Antibody variants against the PID domain of the Fe65 homolog

The target is the PID domain of the Caenorhabditis elegans protein Fe65 homolog: VRFAVRSLGWTDISEDELTAEKSSRAVNRAIVDLTTRSDIDSIPKWGDGRELIMELDDNELALLDPDSMNVIHSERIQAIRVWGVGRDNGRDFAYVSRDRGTRRFMCHVFRCDTSAKTIANTLRDIC

The starting antibody Fv (each chain numbered sequentially, with H: for heavy, L: for light and no prefix for target residues): VH: EVQLVQSGAEVKKPGASVKVSCKASGYTFTSYNMHWVRQAPGQGLEWIGYINFYTGRITYARKFQGRVTMTADTSTSTVYMELSSLRSEDTAVYYCARSNRDNSNELAYWGQGTLVTVSS VL: DVQVTQSPSSLSASVGDRVTITCRSSQSLLIYDGVNYLSWYLHKPGKAPQLLIYEASNRASGVPDRFSGSGSGTDFTLTISSLQPEDFATYYCQQDYNGPLTFGQGTKVEIK

Here is the predicted structure of the unmutated complex.
Amino acid sequence: VRFAVRSLGWTDISEDELTAEKSSRAVNRAIVDLTTRSDIDSIPKWGDGRELIMELDDNELALLDPDSMNVIHSERIQAIRVWGVGRDNGRDFAYVSRDRGTRRFMCHVFRCDTSAKTIANTLRDIC
Amino acid sequence: EVQLVQSGAEVKKPGASVKVSCKASGYTFTSYNMHWVRQAPGQGLEWIGYINFYTGRITYARKFQGRVTMTADTSTSTVYMELSSLRSEDTAVYYCARSNRDNSNELAYWGQGTLVTVSS
Amino acid sequence: DVQVTQSPSSLSASVGDRVTITCRSSQSLLIYDGVNYLSWYLHKPGKAPQLLIYEASNRASGVPDRFSGSGSGTDFTLTISSLQPEDFATYYCQQDYNGPLTFGQGTKVEIK
């Protein structure tokens, strides 16, 4: 299943915040932070609001460049620790996974063309 | 088809800096992490750091923090590693290495290596 | 930092021998996603390292069937079922669970 999304970037989340009690707040804080962020990195990145295709199947969440259809980034579904929909904007979707090669969890935030709830339901049905 | 071609050997004096280049071809440059690893004579492999081209994030091993700078030029598909304040123990073969998959850090493709010699 | 330690540091073997190298991690490399973040490499002098095994047991592309990886958590094994002349080299395990990504000290496999 494919969804048109825009990557709004990512931010670190402490593992301490990924409990059942805290994770919804942490995810929504990350969504708010990234919708107001104006940081500039020295390395080109995909989190600048550029259009992507999010593809979900039984095993993977993949981000594709819509021009070339090349995979830019993927996650095994089992590597997704939590996900959520923005409380202020039902088009905002986020997931959290562990950044490989570091000790950090990262929240990846997207603005969807349609309801982000459809993405969240698809993930729930896979899991 | 994936190729990583590094700049040539360098001889440097203690206290100088060296900048090694790694030109990539045969794949979508920004879809994979790029790492630097070195091996000093008679020693094992030592990880220096990497660039995540998806996030733009750069991570260095703590040992090199403050002395190493990694940069990239996406228009030429080239990664650079600069190591400053060189010492004799920095004498090593320096490798660039690309991740196996788009979101992984096992190193499937390696450059040919660049010998950096630091001597007085 | 996560440390990985190989055993033995060196060994002598003949062509056709079964060779076993172990790698022990200071922390479990198995996390919530069910993956063991351990890789094995082969390295010959004057050549770049070659990835053999990733995620503890997956053979990298083009790697012969005689190479296999096993283990989970903190204890991992690389096995060469029938040593070939081209297999005399130094072998490294590597964890990519936490940065800095650390390699074992190496195991040199020499001709007996």

All structures and effects on binding are computed, not measured, and reflect how a structure prediction model judges each interface.

What does L:p.Ile31Asp, in CDR-L1, do to the starting design?

Prediction: The modelled interface improves, and this variant becomes the current lead. The isoleucine only grazes Arg98, whereas the aspartate forms a salt bridge with it. An acid probably suits this basic patch, even though H:Asn105 and H:Glu106 lose their bonds to Arg100.

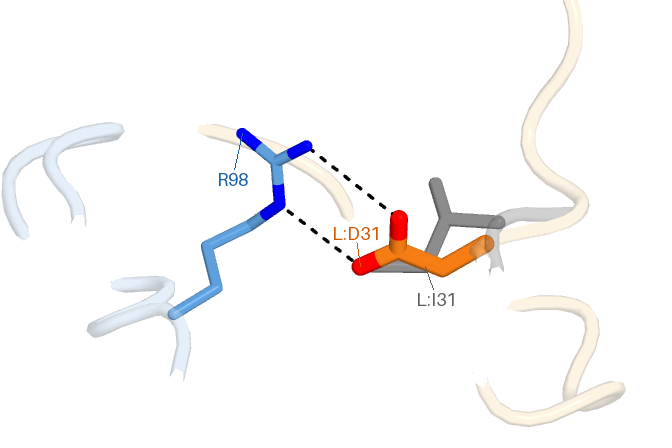
L:p.Ile31Asp beside Arg98, with the old side chain in gray, the new one in orange and target residues in blue. These views use one predicted model apiece and draw its polar contacts as dashes; the description keeps to bonds found in a majority of the models.

How does H:p.Asn33Asp/H:p.Tyr54Phe, in CDR-H1 and CDR-H2, compare?

Prediction: It is inferior by the score. Neither residue at H:33 makes steady contact with the target. At H:54, phenylalanine keeps the tyrosine's packing against Leu63 and His73 but trades Trp10 and Ile72 for His108. This variant alone cannot show which substitution is responsible.

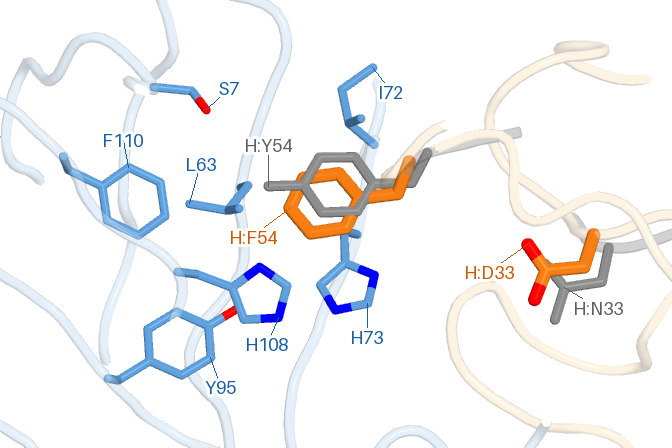
H:p.Asn33Asp/H:p.Tyr54Phe, with Leu63, Ile72, His73 and His108.

What follows from H:p.Asn103Tyr in CDR-H3?

Prediction: Modelled binding is about the same, so the current lead stays. The asparagine rests against His73 and hydrogen bonds to the Ser74 backbone and, through its own backbone, to Arg100. Tyrosine instead bonds to Glu60 and lies along Ser74, Glu75 and Arg76, apparently an even exchange.

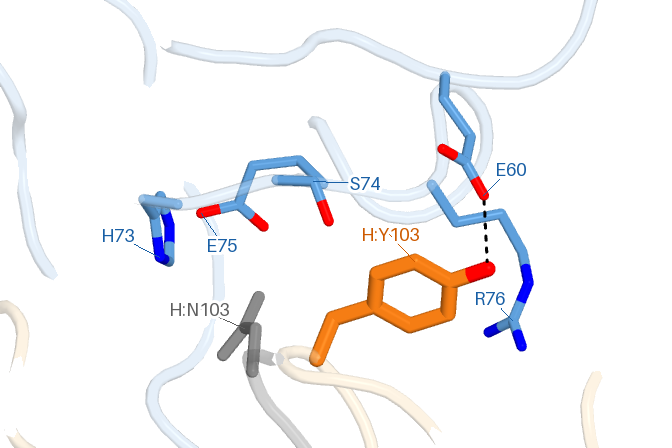
H:p.Asn103Tyr among Glu60, His73, Ser74, Glu75 and Arg76.

How does the same loop take an added acid, H:p.Asn105Glu?

Prediction: Computed affinity decreases. Both side chains merely brush Arg100 and Gly101, so the new charge gains no salt bridge. Elsewhere, L:Glu55 loses its bridge to Arg76, which may contribute, but the local contacts do not explain the decline.

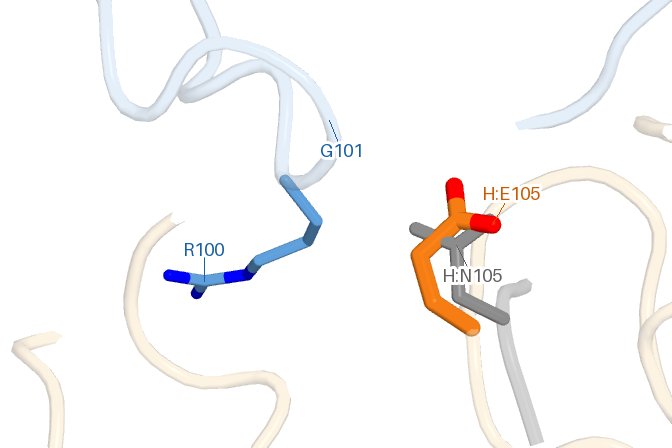
H:p.Asn105Glu near Arg100 and Gly101.

What happens when H:p.Asp102Val puts a nonpolar residue in CDR-H3?

Prediction: Modelled binding is stronger, and the valine joins the current lead. The aspartate's hydrogen bonds to the side chain and backbone of Ser74 give way to packing against Val71 and His73. This stretch of the target seems to reward a compact hydrophobic group more than a charged one, which is costly to remove from water.

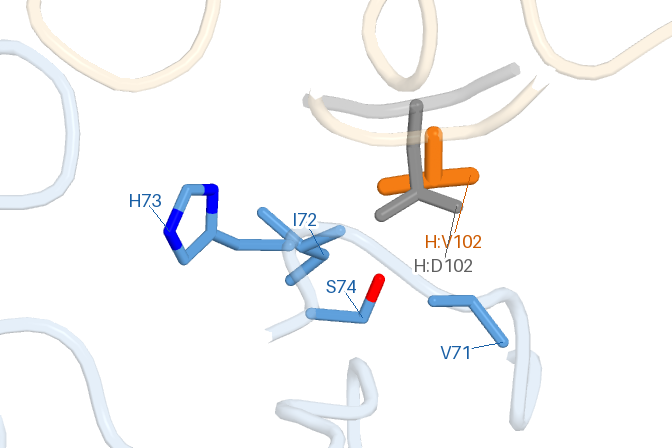
H:p.Asp102Val alongside Val71, Ile72, His73 and Ser74.

What is the effect of H:p.Tyr54Ser in CDR-H2?

Prediction: The modelled interface deteriorates. Tyrosine sits in a largely hydrophobic cluster of Trp10, Trp46, Leu63, Ile72 and His73. The serine residue still touches Trp46 and hydrogen bonds to it and to the Ile72 backbone, but these bonds probably cannot replace the ring's broad packing.

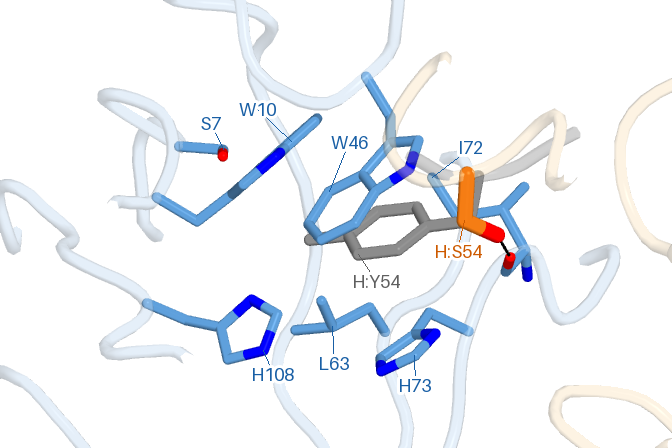
H:p.Tyr54Ser with Trp10, Trp46, Leu63, Ile72 and His73.

And what of H:p.Tyr54Phe on its own?

Prediction: The substitution is expected to be harmless, though it is not adopted. Phenylalanine reaches the same cluster and adds a backbone hydrogen bond with Trp46, so the hydroxyl looks dispensable. This casts suspicion on H:p.Asn33Asp in the earlier pair, although the current lead has changed since then.

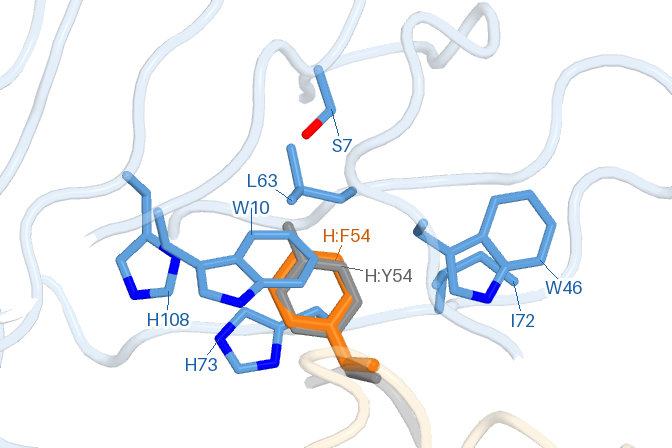
H:p.Tyr54Phe with Trp10, Trp46, Leu63, Ile72 and His73.

Does lengthening the CDR-L1 acid with L:p.Asp31Glu matter?

Prediction: Computed affinity hardly moves, and aspartate stays. Glutamate preserves the packing and salt bridge with Arg98 and also pairs with Arg103. Either acid appears to serve, and the added bridge brings no net benefit.

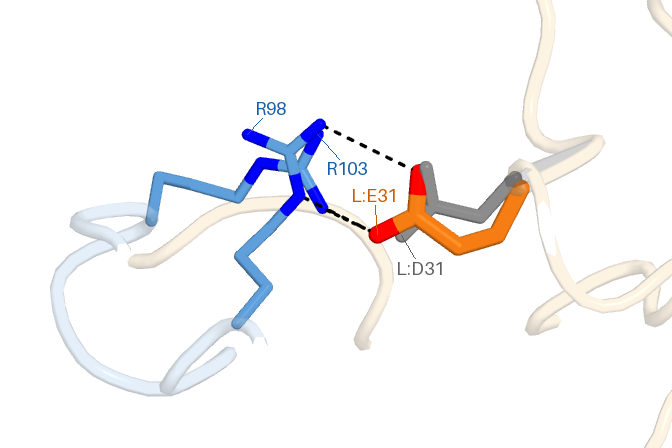
L:p.Asp31Glu beside Arg98 and Arg103.

How does H:p.Thr55Leu/L:p.Asn98Glu, in CDR-H2 and CDR-L3, fare?

Prediction: It is level with the current lead by the score and is set aside. Leucine extends the threonine's Trp10 contact to Met106, and glutamate adds a salt bridge to Arg103, which the asparagine only leans on. Losses elsewhere, including H:Tyr54 against Trp46, may offset these gains.

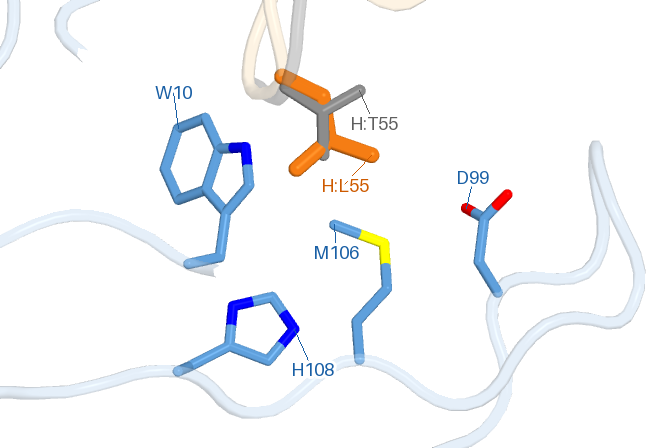
H:p.Thr55Leu with Trp10, Asp99, Met106 and His108.

What comes of L:p.Asp33Lys/L:p.Asn98Trp, in CDR-L1 and CDR-L3?

Prediction: Modelled binding is far weaker. In the current lead, L:Asp33 lies against Gln78 and Ala79, and L:Asn98 against Arg103. The variant cannot be placed reliably on the target, so its contacts are unknown. Positive charge or added bulk near an arginine-rich surface could be at fault, but neither is tested alone.

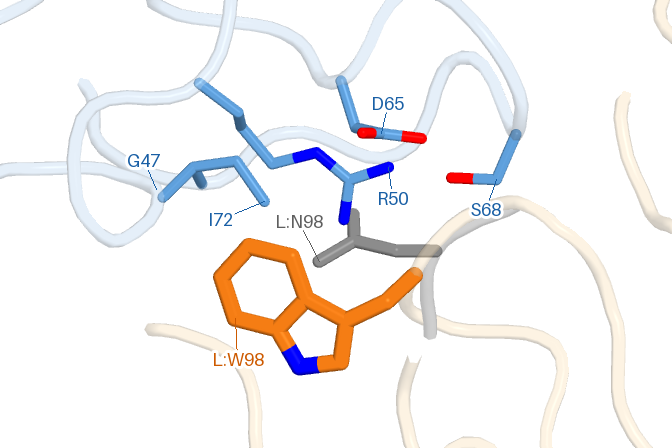
L:p.Asn98Trp, with the old binder overlaid on the new pose, near Gly47, Arg50, Asp65, Ser68 and Ile72.

What does removing a CDR-H3 charge with H:p.Arg101Gln do?

Prediction: Computed affinity is essentially unchanged, and arginine remains. It sits near the similarly charged Arg76, while glutamine finds no lasting partner. Any relief from repulsion may be small, or cancelled as H:Tyr54 loses contact with Trp10 and Trp46.

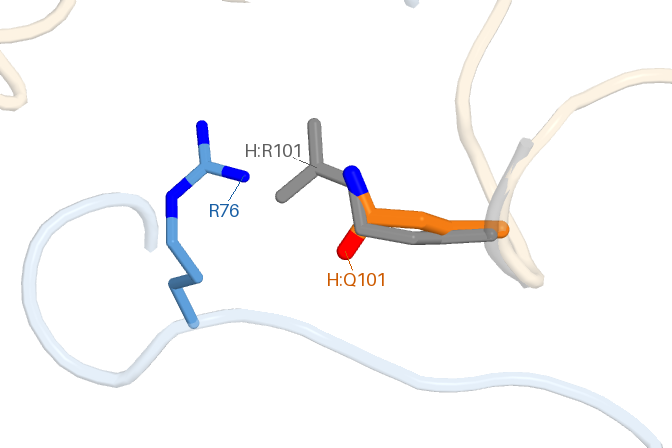
H:p.Arg101Gln near Arg76.

How does H:p.Ser104Gln, further along that loop, compare?

Prediction: The variant ties by the score and is not kept. Serine skims Arg100 and glutamine skims Arg76, which suggests that this position contributes little with either residue.

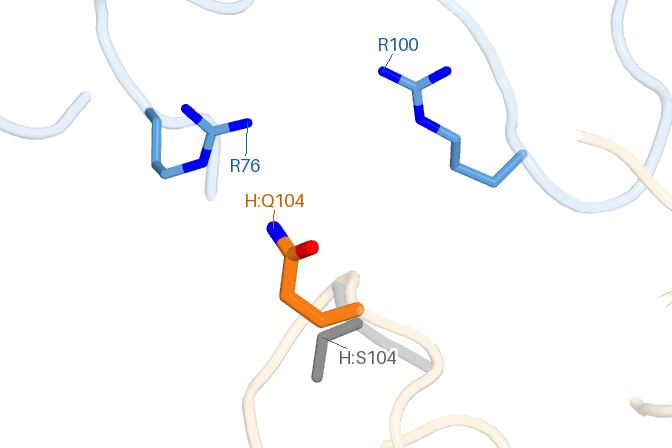
H:p.Ser104Gln near Arg76 and Arg100.

What happens with a different ring in CDR-H2, H:p.Tyr54His?

Prediction: Expected affinity decreases. Histidine hydrogen bonds to Trp46 and stays against it and His73, but gives up Trp10, Leu63 and Ile72. A smaller, more polar ring seems a poorer match for this cluster than tyrosine or phenylalanine.

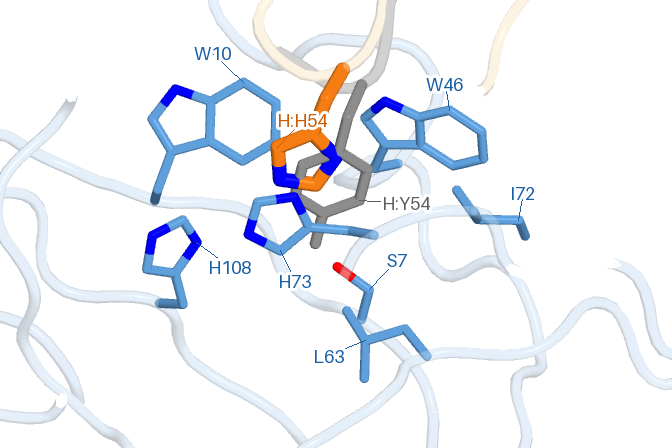
H:p.Tyr54His with Trp10, Trp46, Leu63, Ile72 and His73.

How does the neighboring position respond to H:p.Thr55Ala?

Prediction: The substitution is predicted to be harmless, with no gain to carry forward. Alanine still touches Trp10 and bonds to it through the backbone, so the threonine hydroxyl appears unnecessary.

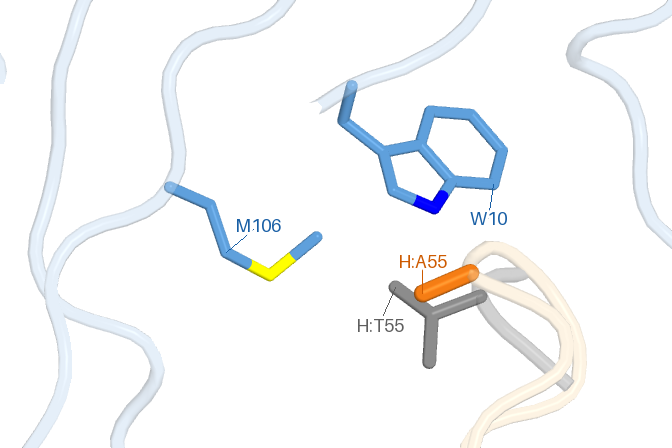
H:p.Thr55Ala beside Trp10 and Met106.

Back in CDR-H3, what does H:p.Asn103Glu do?

Prediction: This substitution is expected to be harmful. Glutamate retains the His73 packing and Ser74 backbone bond and adds a hydrogen bond to His73, so its own contacts do not account for the result. Elsewhere, H:Arg57 loses its salt bridge to Asp99, which may play a part.

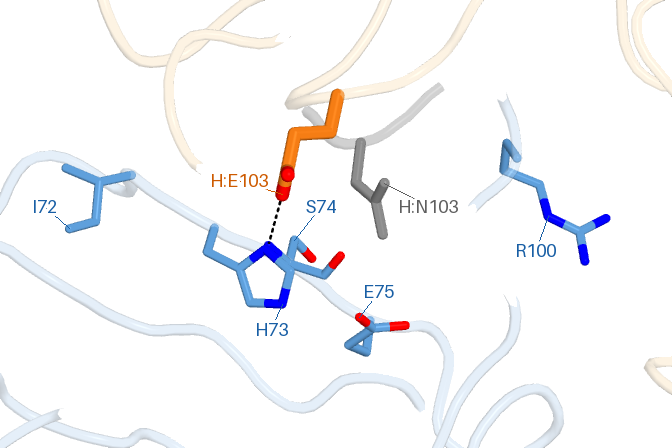
H:p.Asn103Glu with His73, Ser74 and Glu75.

And H:p.Asn103Leu at the same site?

Prediction: The modelled interface deteriorates sharply. Leucine lies against His73, Ser74 and Glu75 but loses the bond to the Ser74 backbone. Tyrosine gives up that bond without penalty while gaining one to Glu60, so the site may prefer an uncharged side chain that can hydrogen bond.

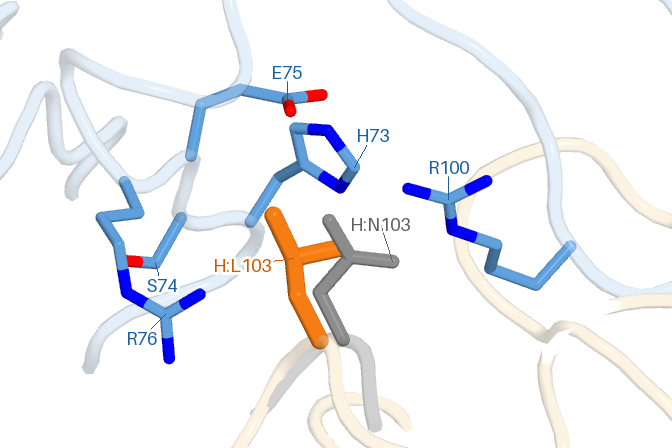
H:p.Asn103Leu with His73, Ser74, Glu75 and Arg76.

How does an aliphatic residue fare in CDR-H2, with H:p.Tyr54Ile?

Prediction: It is far inferior by the score. Isoleucine holds on to Trp10, Ile72 and His73 but misses Trp46 and Leu63. Hydrophobicity alone seems insufficient without a broad, flat ring, though the contacts leave unclear why it does worse than serine.

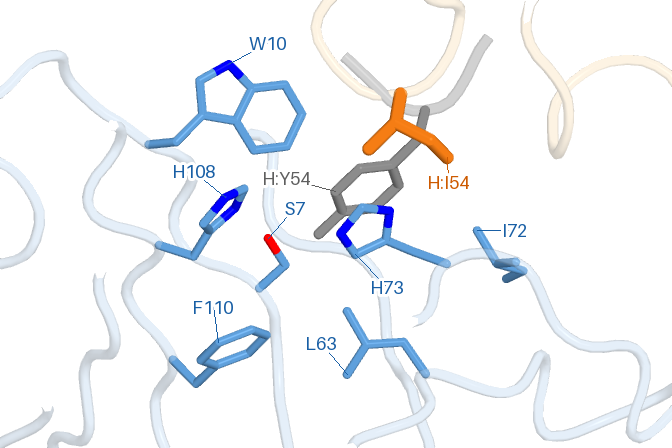
H:p.Tyr54Ile with Trp10, Leu63, Ile72 and His73.

What results from H:p.Thr28Asn/H:p.Thr55Leu, in CDR-H1 and CDR-H2?

Prediction: Computed affinity increases slightly, and both substitutions enter the current lead. Asparagine keeps the threonine's hydrogen bond and packing with Asn70, while leucine adds Met106 to the Trp10 contact. The wider nonpolar contact may help, but the leucine is never tested alone and its earlier pairing is neutral, so neither substitution can take the credit.

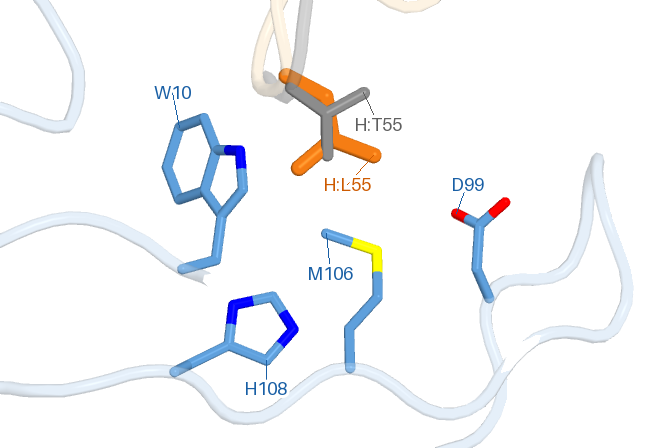
H:p.Thr55Leu with Trp10, Asp99, Met106 and His108.

What is the effect of H:p.Arg57Trp/L:p.Glu55Tyr, in CDR-H2 and CDR-L2?

Prediction: Modelled binding stays much the same, and the current lead stands. Tryptophan gives up the arginine's Asp99 salt bridge and Met106 contact, but settles against Thr102 and Arg104 and removes a positive charge near the latter. Tyrosine loses the glutamate's bridge to Arg76 and scarcely reaches the target. The gains and losses may balance.

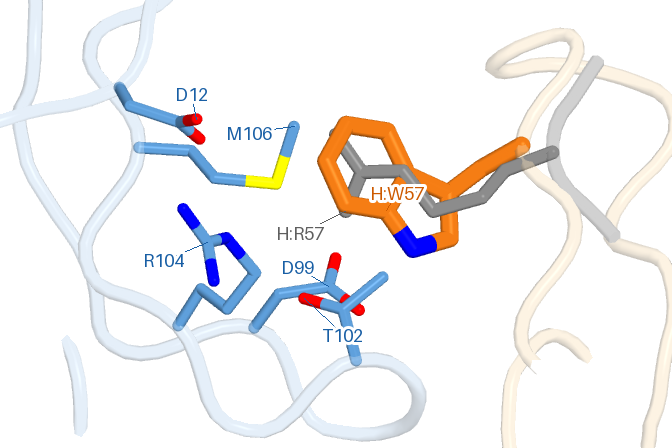
H:p.Arg57Trp with Asp99, Thr102, Arg104 and Met106.

The best design overall carries H:p.Thr28Asn/H:p.Thr55Leu/H:p.Asp102Val/L:p.Ile31Asp. It is far superior to the start by the score, and its interface is modelled with confidence.

Its sequence: VH: EVQLVQSGAEVKKPGASVKVSCKASGYNFTSYNMHWVRQAPGQGLEWIGYINFYLGRITYARKFQGRVTMTADTSTSTVYMELSSLRSEDTAVYYCARSNRVNSNELAYWGQGTLVTVSS VL: DVQVTQSPSSLSASVGDRVTITCRSSQSLLDYDGVNYLSWYLHKPGKAPQLLIYEASNRASGVPDRFSGSGSGTDFTLTISSLQPEDFATYYCQQDYNGPLTFGQGTKVEIK

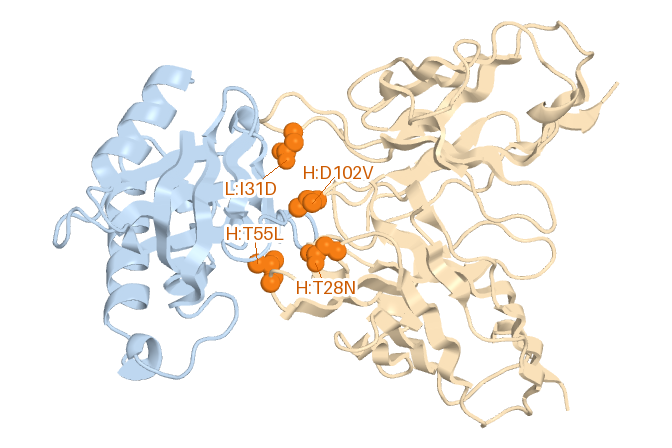
The whole final complex, with the target in pale blue, the binder in pale orange and side chains that differ from the start as orange spheres.

Against this target, the predictions favor a heavy chain that supplies nonpolar packing: tyrosine or phenylalanine at H:54 for the cluster around Trp10, Leu63, Ile72 and His73, and valine at H:102 for Val71 and His73. H:103 does best with an uncharged hydrogen bonding residue, asparagine or tyrosine, and H:Asn28 together with H:Leu55 gives a slight edge. On the light chain, they favor an acid at L:31 facing Arg98 and Arg103. L:Tyr32 also lies against Ala79, Arg81, Arg98 and Phe105, although no variant tests it.

The predictions argue against serine, histidine or isoleucine at H:54, leucine or glutamate at H:103, glutamate at H:105, lysine at L:33 combined with tryptophan at L:98, and possibly aspartate at H:33. Added negative charge is favored only in particular places, and even a new salt bridge does not guarantee stronger predicted binding.